# Editing an antibody Fv against a Levilactobacillus ASCH domain-containing protein

The target was an ASCH domain-containing protein from Levilactobacillus: MTTTQMKLAADQFDLMAAGTKTIEIRLHDPKRQAIQVGDTIRFVNLANASQVLDKPVRGYRLFPTFAALYQAYSPVSVGSQPTDSVAQMVQATYTIYTPEQERRWGVMAIEV

The starting Fv had a heavy chain (HC) and a light chain (LC), each numbered sequentially: VH: QITLKESGPTLVKPTQTLTLTCTVSGFSLTIFDVHWIRQPPGKALEWLGVIFREGDKQYNAAFMSRLTITKDNSKNQVVLTMNNMDPVDTATYYCARFSLGYDGFDYWGQGTLVTVSS VL: DIQMTQSPSSLSASVGDRVTITCKASQDISSELAWYQQKPGKAPKLLIYDATSRYTGVPDRFSGSGYGTDFTFTISSLQPEDIATYFCQQNNLPPYTFGQGTKLEIK

Here is the predicted structure of the unmutated complex.
């Protein structure tokens, strides 16, 4: 049982605190590969570092692509708008990550 | 293609106000936070502050009394204003994007050297 | 403010050498440390994030380790193009702070 610290943008932090956002999405890079069910993630509000939210890892799912991940969860559960399409969410995600990194590591849906 | 570019005056007299503009391309200011960071010649980088994607700001307390960061999302511009410039404020000023995916500044502008001198 | 103390301040090594640079935080920053490369007159480039993870396109010879307060950056086999200043940066708590840098030269 370990605690992993991760940052969230303020709006995503608020959605998670409200219970609306239950899925956090990351590359399955080395830091995320160490995450186990039953671990705690300490989410820190990027805009206010004194605000933290501890969430147990209830499960996770691995996908080869962001597109596959977004097809498996509602937009609201991942912190997106109800009307966001998979294509829109994938395009926004590619402003953060590259398709090369997606191919290299795969993607992880962390269920909290 | 993700780019950031700083523009503004390169010479400022003591007590004057510095205004620098960071023009971004290839990403949205509604999604990414933009930070201002400076590097005095031969010295460590100093973090000045950030404007968050939601428009909230956070400043380094050492500069807070003379520092303002604003943005215009539609113009892709982030503006740094620093009052009461002093020769010790001579530095290369950078704007940079912080990535929550990488927990780091993944893209930087080329920087602009601002000299504060009589 | 979290102080980042980096050593050595300068280093001279031969092509092919293993190079090690250390960075110490004045308080626990968990894994929230990045390493940058800066060549003269250029903006910094991100090399390592989360203390141990290589940024996209960064060659395998660059690595990072550490957790908490003590961090290490390693170039396993120094290449001529690695001449630069290297520095760490904590992003645990604002104000974000940077190490003083290590100037790396080839002898």
């Amino acid at each position: 049982m370990t605690t992993t610290q991760m940052k969230l943008a303020a709006d995503q932090f608020d959605l998670m605190a409200a219970g609306t956002k239950t899925i956090e999405i990351r590359l399955h890079d080395p830091k995320r590969q160490a995450i186990q069910v039953g671990d705690t993630i300490r989410f820190v509000n990027l805009a206010n570092a004194s605000q933290v939210l501890d969430k147990p890892v209830r499960g996770y799912r691995l996908f080869p692509t962001f597109a596959a991940l977004y097809q498996a969860y509602s937009p609201v559960s991942v912190g997106s708008q109800p009307t966001d399409s998979v294509a829109q969410m994938v395009q926004a995600t590619y402003t953060i990550y590259t398709p090369e990194q997606e191919r290299r590591w795969g993607v992880m849906a962390i269920e909290v | 293609q993700i780019t950031l570019k700083e523009s503004g005056p390169t010479l400022v007299k003591p007590t004057q106000t510095l205004t620098l503009t960071c023009t971004v391309s290839g990403f949205s200011l509604t999604i990414f936070d933009v930070h201002w960071i400076r590097q005095p010649p031969g010295k460590a980088l100093e973090w000045l502050g950030v404007i968050f994607r939601e428009g909230d700001k956070q400043y380094n307390a050492a500069f807070m009394s003379r520092l303002t960061i604003t943005k215009d999302n539609s113009k892709n511009q982030v503006v740094l204003t620093m009052n009461n410039m002093d020769p010790v404020d001579t530095a290369t000023y950078y704007c940079a994007r912080f990535s929550l995916g990488y927990d780091g500044f993944d893209y930087w502008g080329q920087g602009t050297l601002v000299t504060v001198s009589s | 403010d979290i102080q980042m103390t980096q050593s050595p301040s300068s280093l001279s090594a031969s092509v092919g050498d293993r190079v090690t640079i250390t960075c110490k935080a004045s308080q626990d920053i968990s894994s929230e440390l990045a390493w940058y490369q800066q060549k003269p007159g250029k903006a910094p480039k991100l090399l390592i994030y989360d203390a141990t993870s290589r940024y996209t396109g960064v060659p395998d010879r660059f690595s990072g380790s550490g957790y908490g307060t003590d961090f290490t950056f390693t170039i396993s086999s120094l290449q001529p193009e690695d001449i630069a200043t290297y520095f760490c940066q904590q992003n645990n708590l604002p104000p974000y702070t940077f190490g003083q840098g290590t100037k790396l030269e080839i002898k």

All structures and effects on binding described here were a model's predictions, plausible perhaps, but never measured.

## The light chain near target P30 and K31

The first candidate carried LC S53R, in CDR-L2, where serine only grazed target P30. It was predicted to come out far behind the starting design. The arginine could not be placed reliably, so no contacts explained the loss.

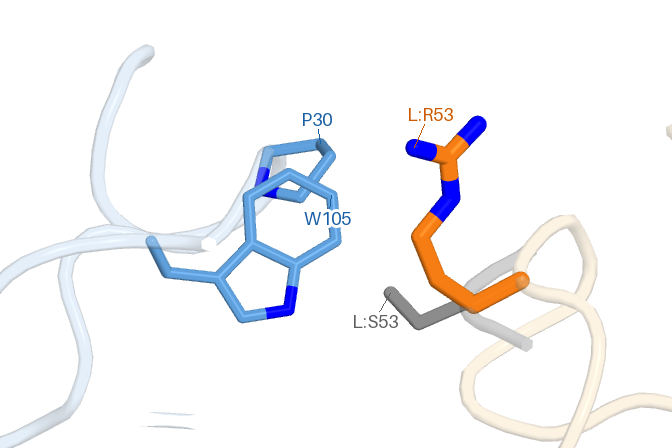
LC S53R is shown near target P30 and W105, with the old side chain gray, the new one orange and target residues blue. In every panel, a dashed line is a polar contact in that particular model; the description keeps to bonds found in a majority of the models.

The next candidate changed the same serine with LC S53T. Predicted binding was enhanced, and this became the current lead. Threonine rested against target P30, suggesting that one extra methyl group filled a small space beside the proline ring.

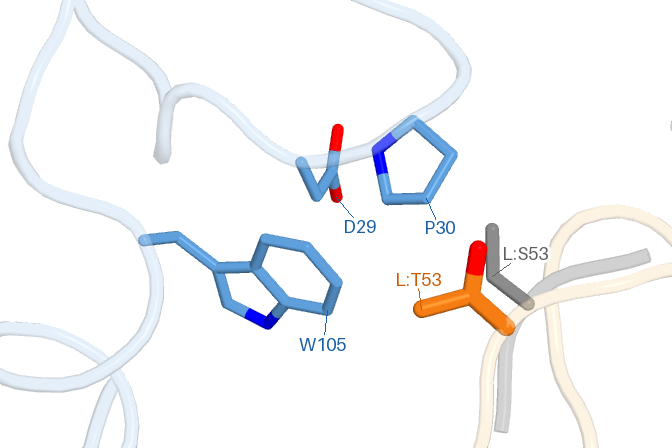
LC S53T is shown with target D29, P30 and W105.

LC E32D and LC D50Q came together. LC E32 had a hydrogen bond to target Q5 and a salt bridge to K7, while LC D50 paired with target K31 and R32. According to the model, the edits likely diminished binding. The shorter LC D32 paired with target K7 and K31 but lost Q5, and neutral LC Q50 formed no salt bridges. Either loss may have outweighed removing the repulsion between LC D50 and target D29.

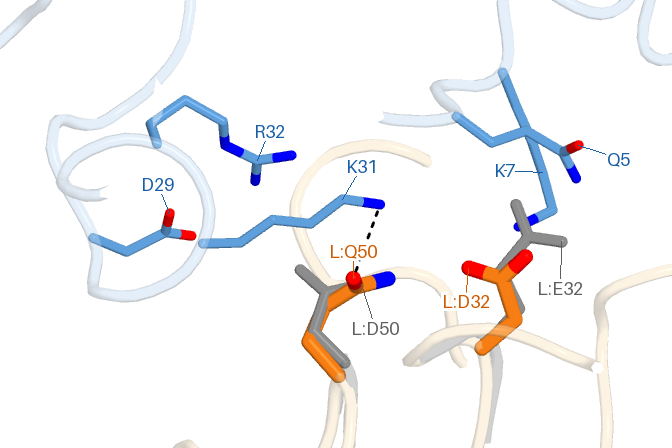
LC E32D and LC D50Q are shown with target Q5, K7, D29, K31 and R32.

## The heavy-chain loops

HC F32H and HC F52W replaced two phenylalanines, the first lying against target T95 and I96, the second against target L46 and A47. Compared with the current lead, this candidate was predicted to bind tighter, and both edits were carried forward. Both new rings kept those contacts, and HC H32 added a hydrogen bond to target T95. The HC G101 backbone also gained one to target R32. A polar ring plausibly suited the threonine, although neither edit was tested alone.

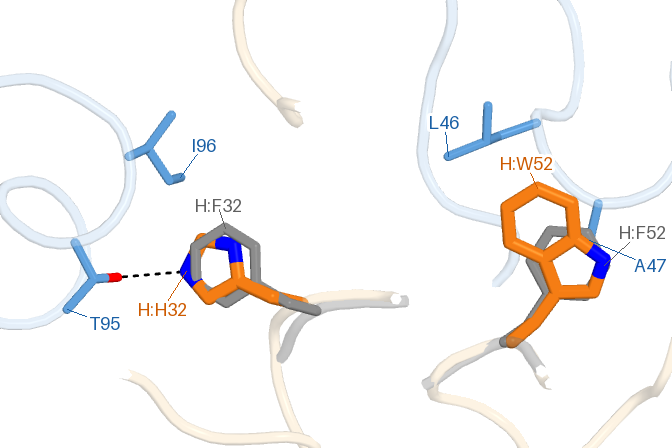
HC F32H and HC F52W are shown with target L46, A47, T95 and I96.

Next came HC D56S and HC Y102N. The aspartate had no lasting target contact, and the CDR-H3 tyrosine leaned on target Y97. The model indicated a stronger interface, making this the current lead. HC N102 still met target Y97 and added hydrogen bonds to Q101 and the I96 backbone, while HC S56 just brushed target A47. The compact amide's bonds offered the likelier explanation, but removing the aspartate's charge could also have helped.

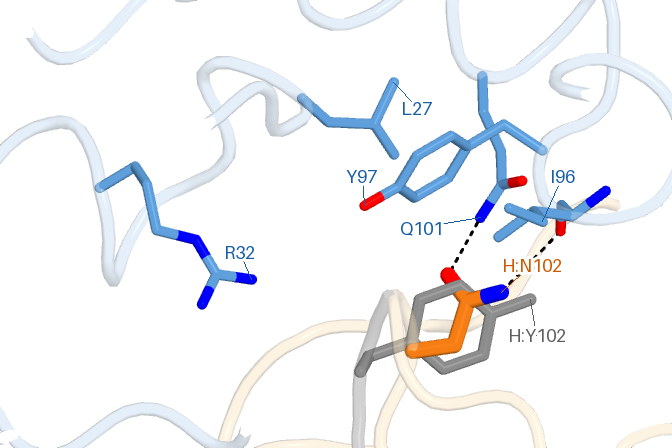
HC Y102N is shown with target I96, Y97 and Q101.

HC W52F and HC R53K altered CDR-H2, where tryptophan covered target L46 and A47, and arginine touched target A9 and paired with D11. The Fv's predicted hold was about unchanged, and the current lead stayed. Phenylalanine covered the same residues, and lysine kept the salt bridge without the A9 contact. An aromatic ring and a positive charge seemed sufficient here.

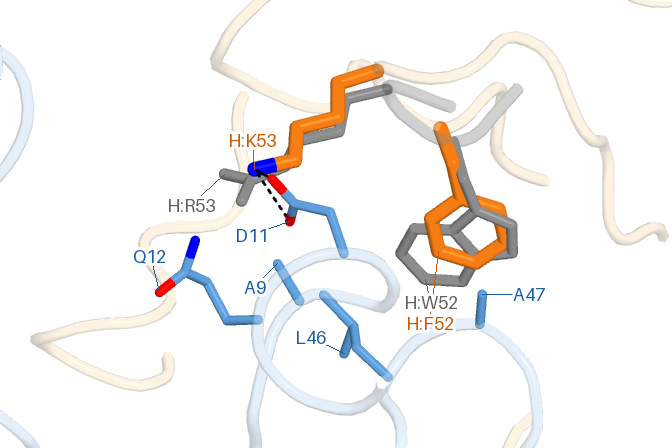
HC W52F and HC R53K are shown with target A9, D11, L46 and A47.

## CDR-H3 and its neighbors

HC R97L and HC N102W replaced two hydrogen-bonding residues: arginine bonded to the target T95 backbone, and asparagine to target I96 and Q101. This candidate was expected to fall far behind the current lead. Leucine made no stable contact, and tryptophan lay against target L27 and Q101 without bonding to either. New contacts elsewhere with target A92 and T95 apparently could not replace the lost bonds.

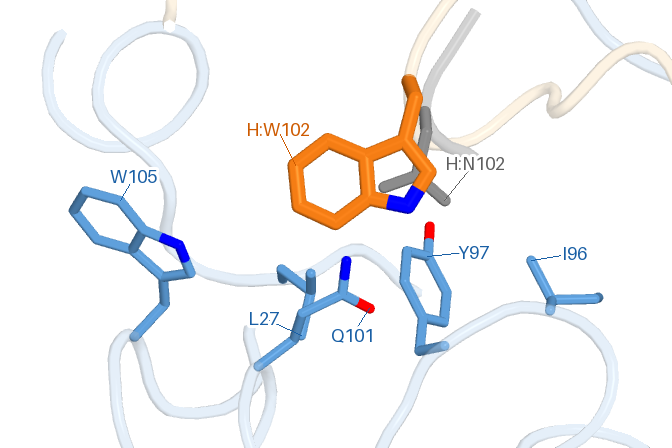
HC N102W is shown with target L27, I96, Y97 and Q101.

HC G101Y was examined with LC T53H. The glycine lightly touched target R32, I96 and Y97, and the threonine by now sat against both target P30 and W105. Computed binding was greatly diminished. Tyrosine pressed against target R26, I96 and Y97, histidine traded target W105 for K31, and LC D50 lost its salt bridge to target R32. Extra bulk at either site may have shifted the loops.

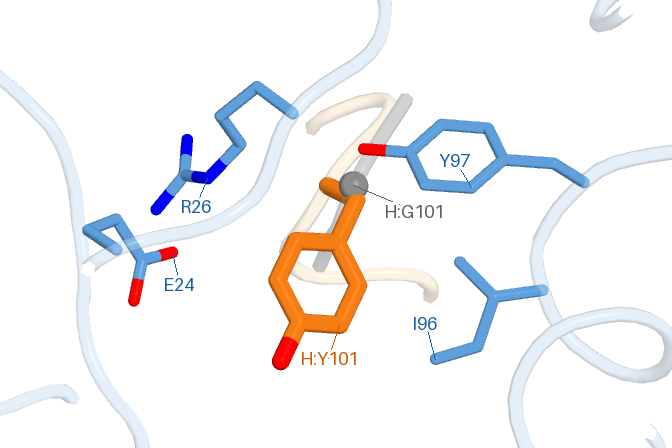
HC G101Y is shown with target E24, R26, I96 and Y97.

Another candidate combined HC I31L with HC R97Y. The isoleucine skimmed target A92, and the arginine bonded to the target T95 backbone. From what the model said, binding likely dropped sharply. Leucine behaved much like isoleucine, but tyrosine hardly reached target T95 and I96 and made no hydrogen bond. Salt bridges from HC D103 to target K7 and LC D50 to target R32 also vanished. Both candidates lacking HC R97 fared badly, suggesting that it mattered, though each carried another edit.

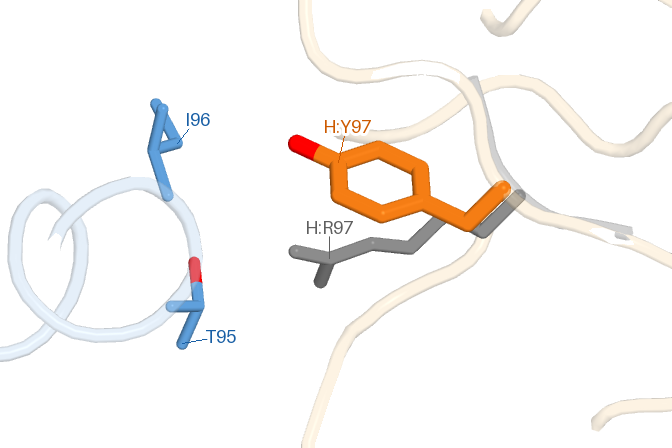
HC R97Y is shown with target T95 and I96.

## In and beside the second CDRs

HC S56A was paired with LC T56L. The serine brushed target A47, while the threonine hydrogen-bonded to target T98 and E100 and touched Q101. Against the current lead, the candidate was predicted to bind more weakly. Alanine had no steady contact, and leucine lay against target T98 and E100 without the bonds. That polar patch probably favored a hydroxyl group.

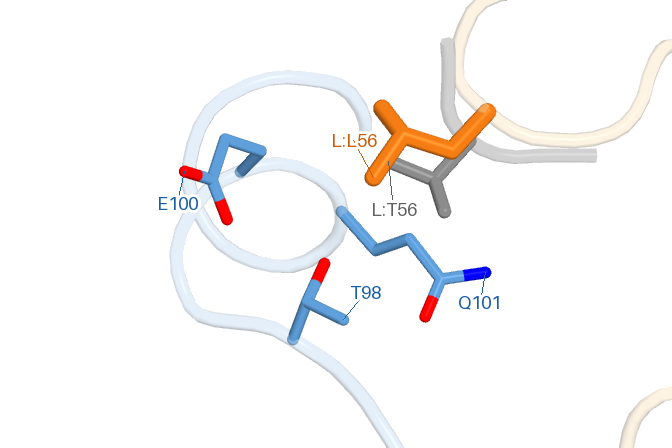
LC T56L is shown with target T98, E100 and Q101.

LC Y49W changed a framework tyrosine that hydrogen-bonded to target D29. The model said this weakened the interface. Tryptophan touched target D29 without bonding to it, and LC D50 lost its pairing with target R32. The larger ring seemed a poor substitute for a hydroxyl beside a carboxylate.

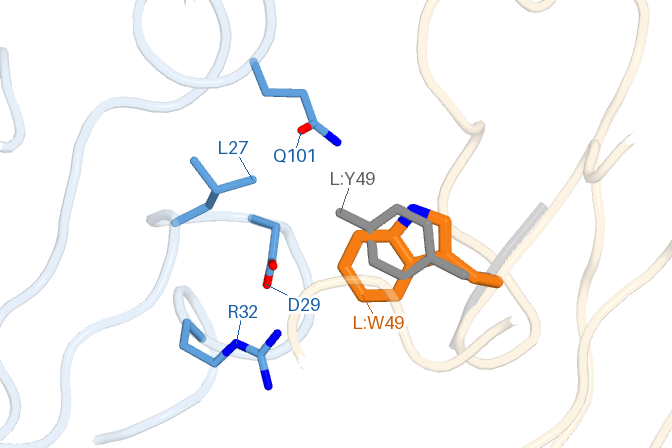
LC Y49W is shown with target L27, D29, R32 and Q101.

## The heavy chain along target T95 to Q101

HC H32V and HC N102H replaced the histidine bonded to target T95 and the asparagine bonded to target I96 and Q101. The modelled hold remained about the same, so the current lead was kept. Valine made only glancing contact, and HC H102 retained just the bond to target Q101. New contacts from HC F27 and HC I31 along target A92, T95 and I96 may have compensated.

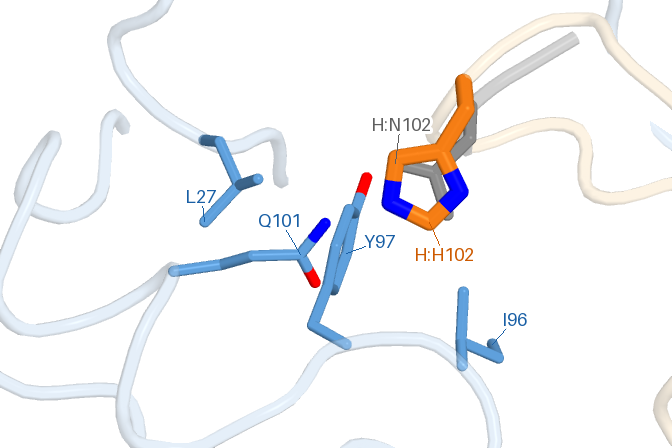
HC N102H is shown with target I96, Y97 and Q101.

The same hydrogen-bonding pair then received HC H32Y and HC N102Y. The prediction put this candidate far behind the current lead. HC Y32 bonded to the backbone of target T95 and I96, but HC R97 lost its own bond there. HC Y102 kept target Q101 but not I96, and LC Y49 lost its bond to target D29. The larger rings may have disturbed their neighbors.

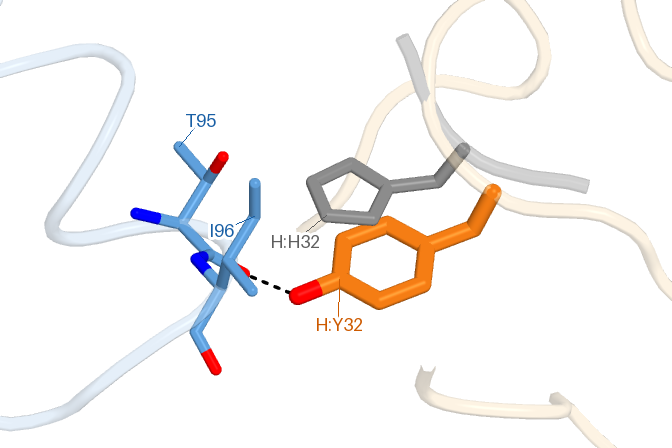
HC H32Y is shown with target T95 and I96.

HC H32F and HC N102Y restored the starting residues at these sites, replacing the partners of target T95, I96 and Q101. Predicted binding was greatly reduced. Both rings touched the target and tyrosine bonded to its Q101, but their bonds to T95 and I96 were gone. Because the valine and histidine pair had lost those bonds harmlessly, ring bulk probably contributed as well.

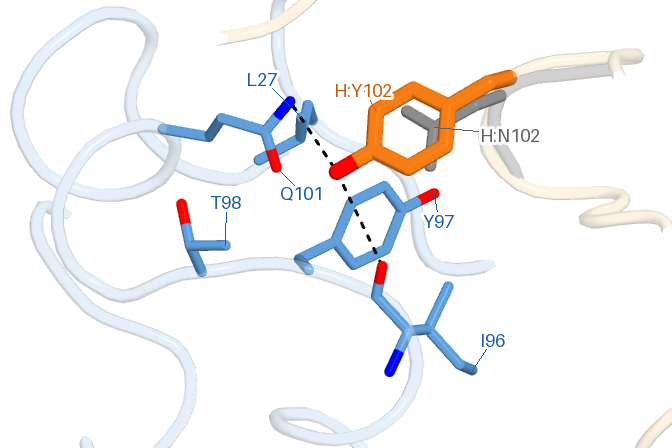
HC N102Y is shown with target I96, Y97, T98 and Q101.

## Around target K7 and P30

LC N91R changed a CDR-L3 asparagine that held target K7 through both backbone and side-chain hydrogen bonds. By the model's account, it likely diminished binding. Only the backbone bond survived, and a positive arginine was presumably an unfavorable neighbor for lysine.

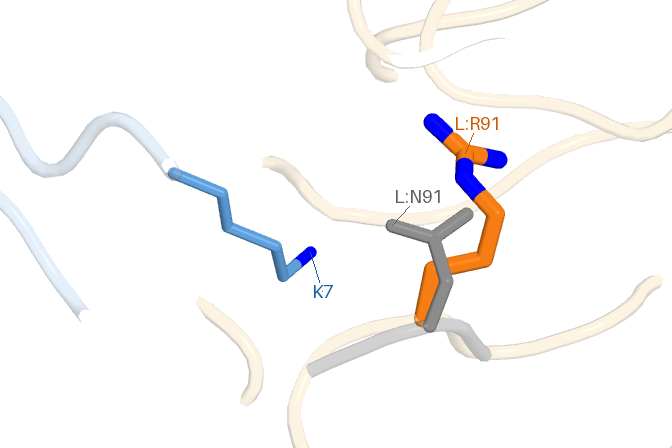
LC N91R is shown with target K7.

HC D106L and LC T53L replaced an aspartate with no persistent target contact and the threonine against target P30 and W105. Versus the current lead, this candidate was computed to bind far more weakly. HC L106 remained out of contact, LC L53 moved to target K31, and HC D103 lost its salt bridge to target K7. Poor fit at LC 53 or an indirect change in CDR-H3 could have been responsible.

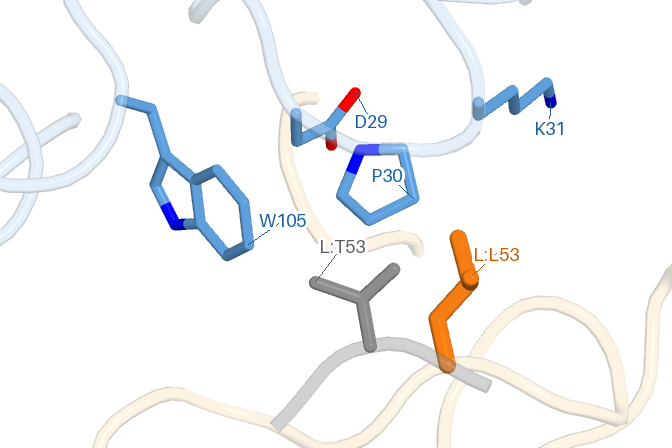
LC T53L is shown with target D29, P30, K31 and W105.

## The whole interface

The best design carried HC F32H, HC F52W, HC D56S, HC Y102N and LC S53T, and was predicted to bind far better than the start.

Its sequence was: VH: QITLKESGPTLVKPTQTLTLTCTVSGFSLTIHDVHWIRQPPGKALEWLGVIWREGSKQYNAAFMSRLTITKDNSKNQVVLTMNNMDPVDTATYYCARFSLGNDGFDYWGQGTLVTVSS VL: DIQMTQSPSSLSASVGDRVTITCKASQDISSELAWYQQKPGKAPKLLIYDATTRYTGVPDRFSGSGYGTDFTFTISSLQPEDIATYFCQQNNLPPYTFGQGTKLEIK

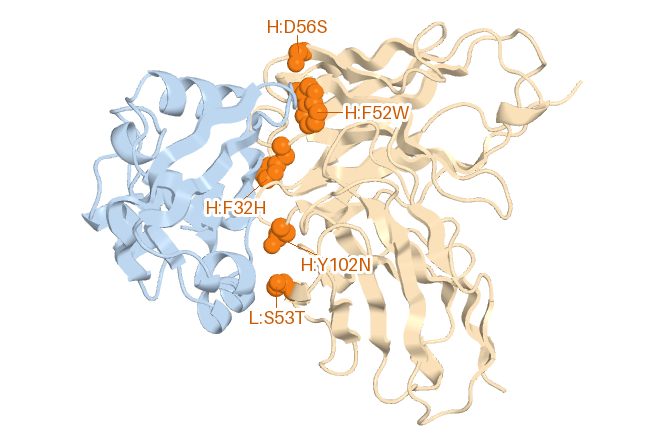
The final complex is shown with the target pale blue, the binder pale orange and side chains that differ from the start as orange spheres.

Along target T95 to Q101, the predictions favored hydrogen-bonding side chains: HC H32, HC R97, HC N102 and LC T56. Valine at HC 32 with histidine at HC 102 served about equally well. Target L46 and A47 accepted either tryptophan or phenylalanine at HC 52, and target D11 either arginine or lysine at HC 53. HC L100, never edited, covered target K7 to A9 and L46.

Around target K7, K31 and R32, the favored design kept acidic LC E32, LC D50 and HC D103, together with neutral LC N91. Target D29 was best met by the LC Y49 hydroxyl, and target P30 by a small threonine at LC 53.

The predictions disfavored arginine at LC 53 or LC 91 and tryptophan at LC 49. On the less certain evidence of paired edits, they also argued against replacing HC R97 or LC T56, enlarging HC G101 or LC T53, and putting bulky aromatic rings at both HC 32 and HC 102.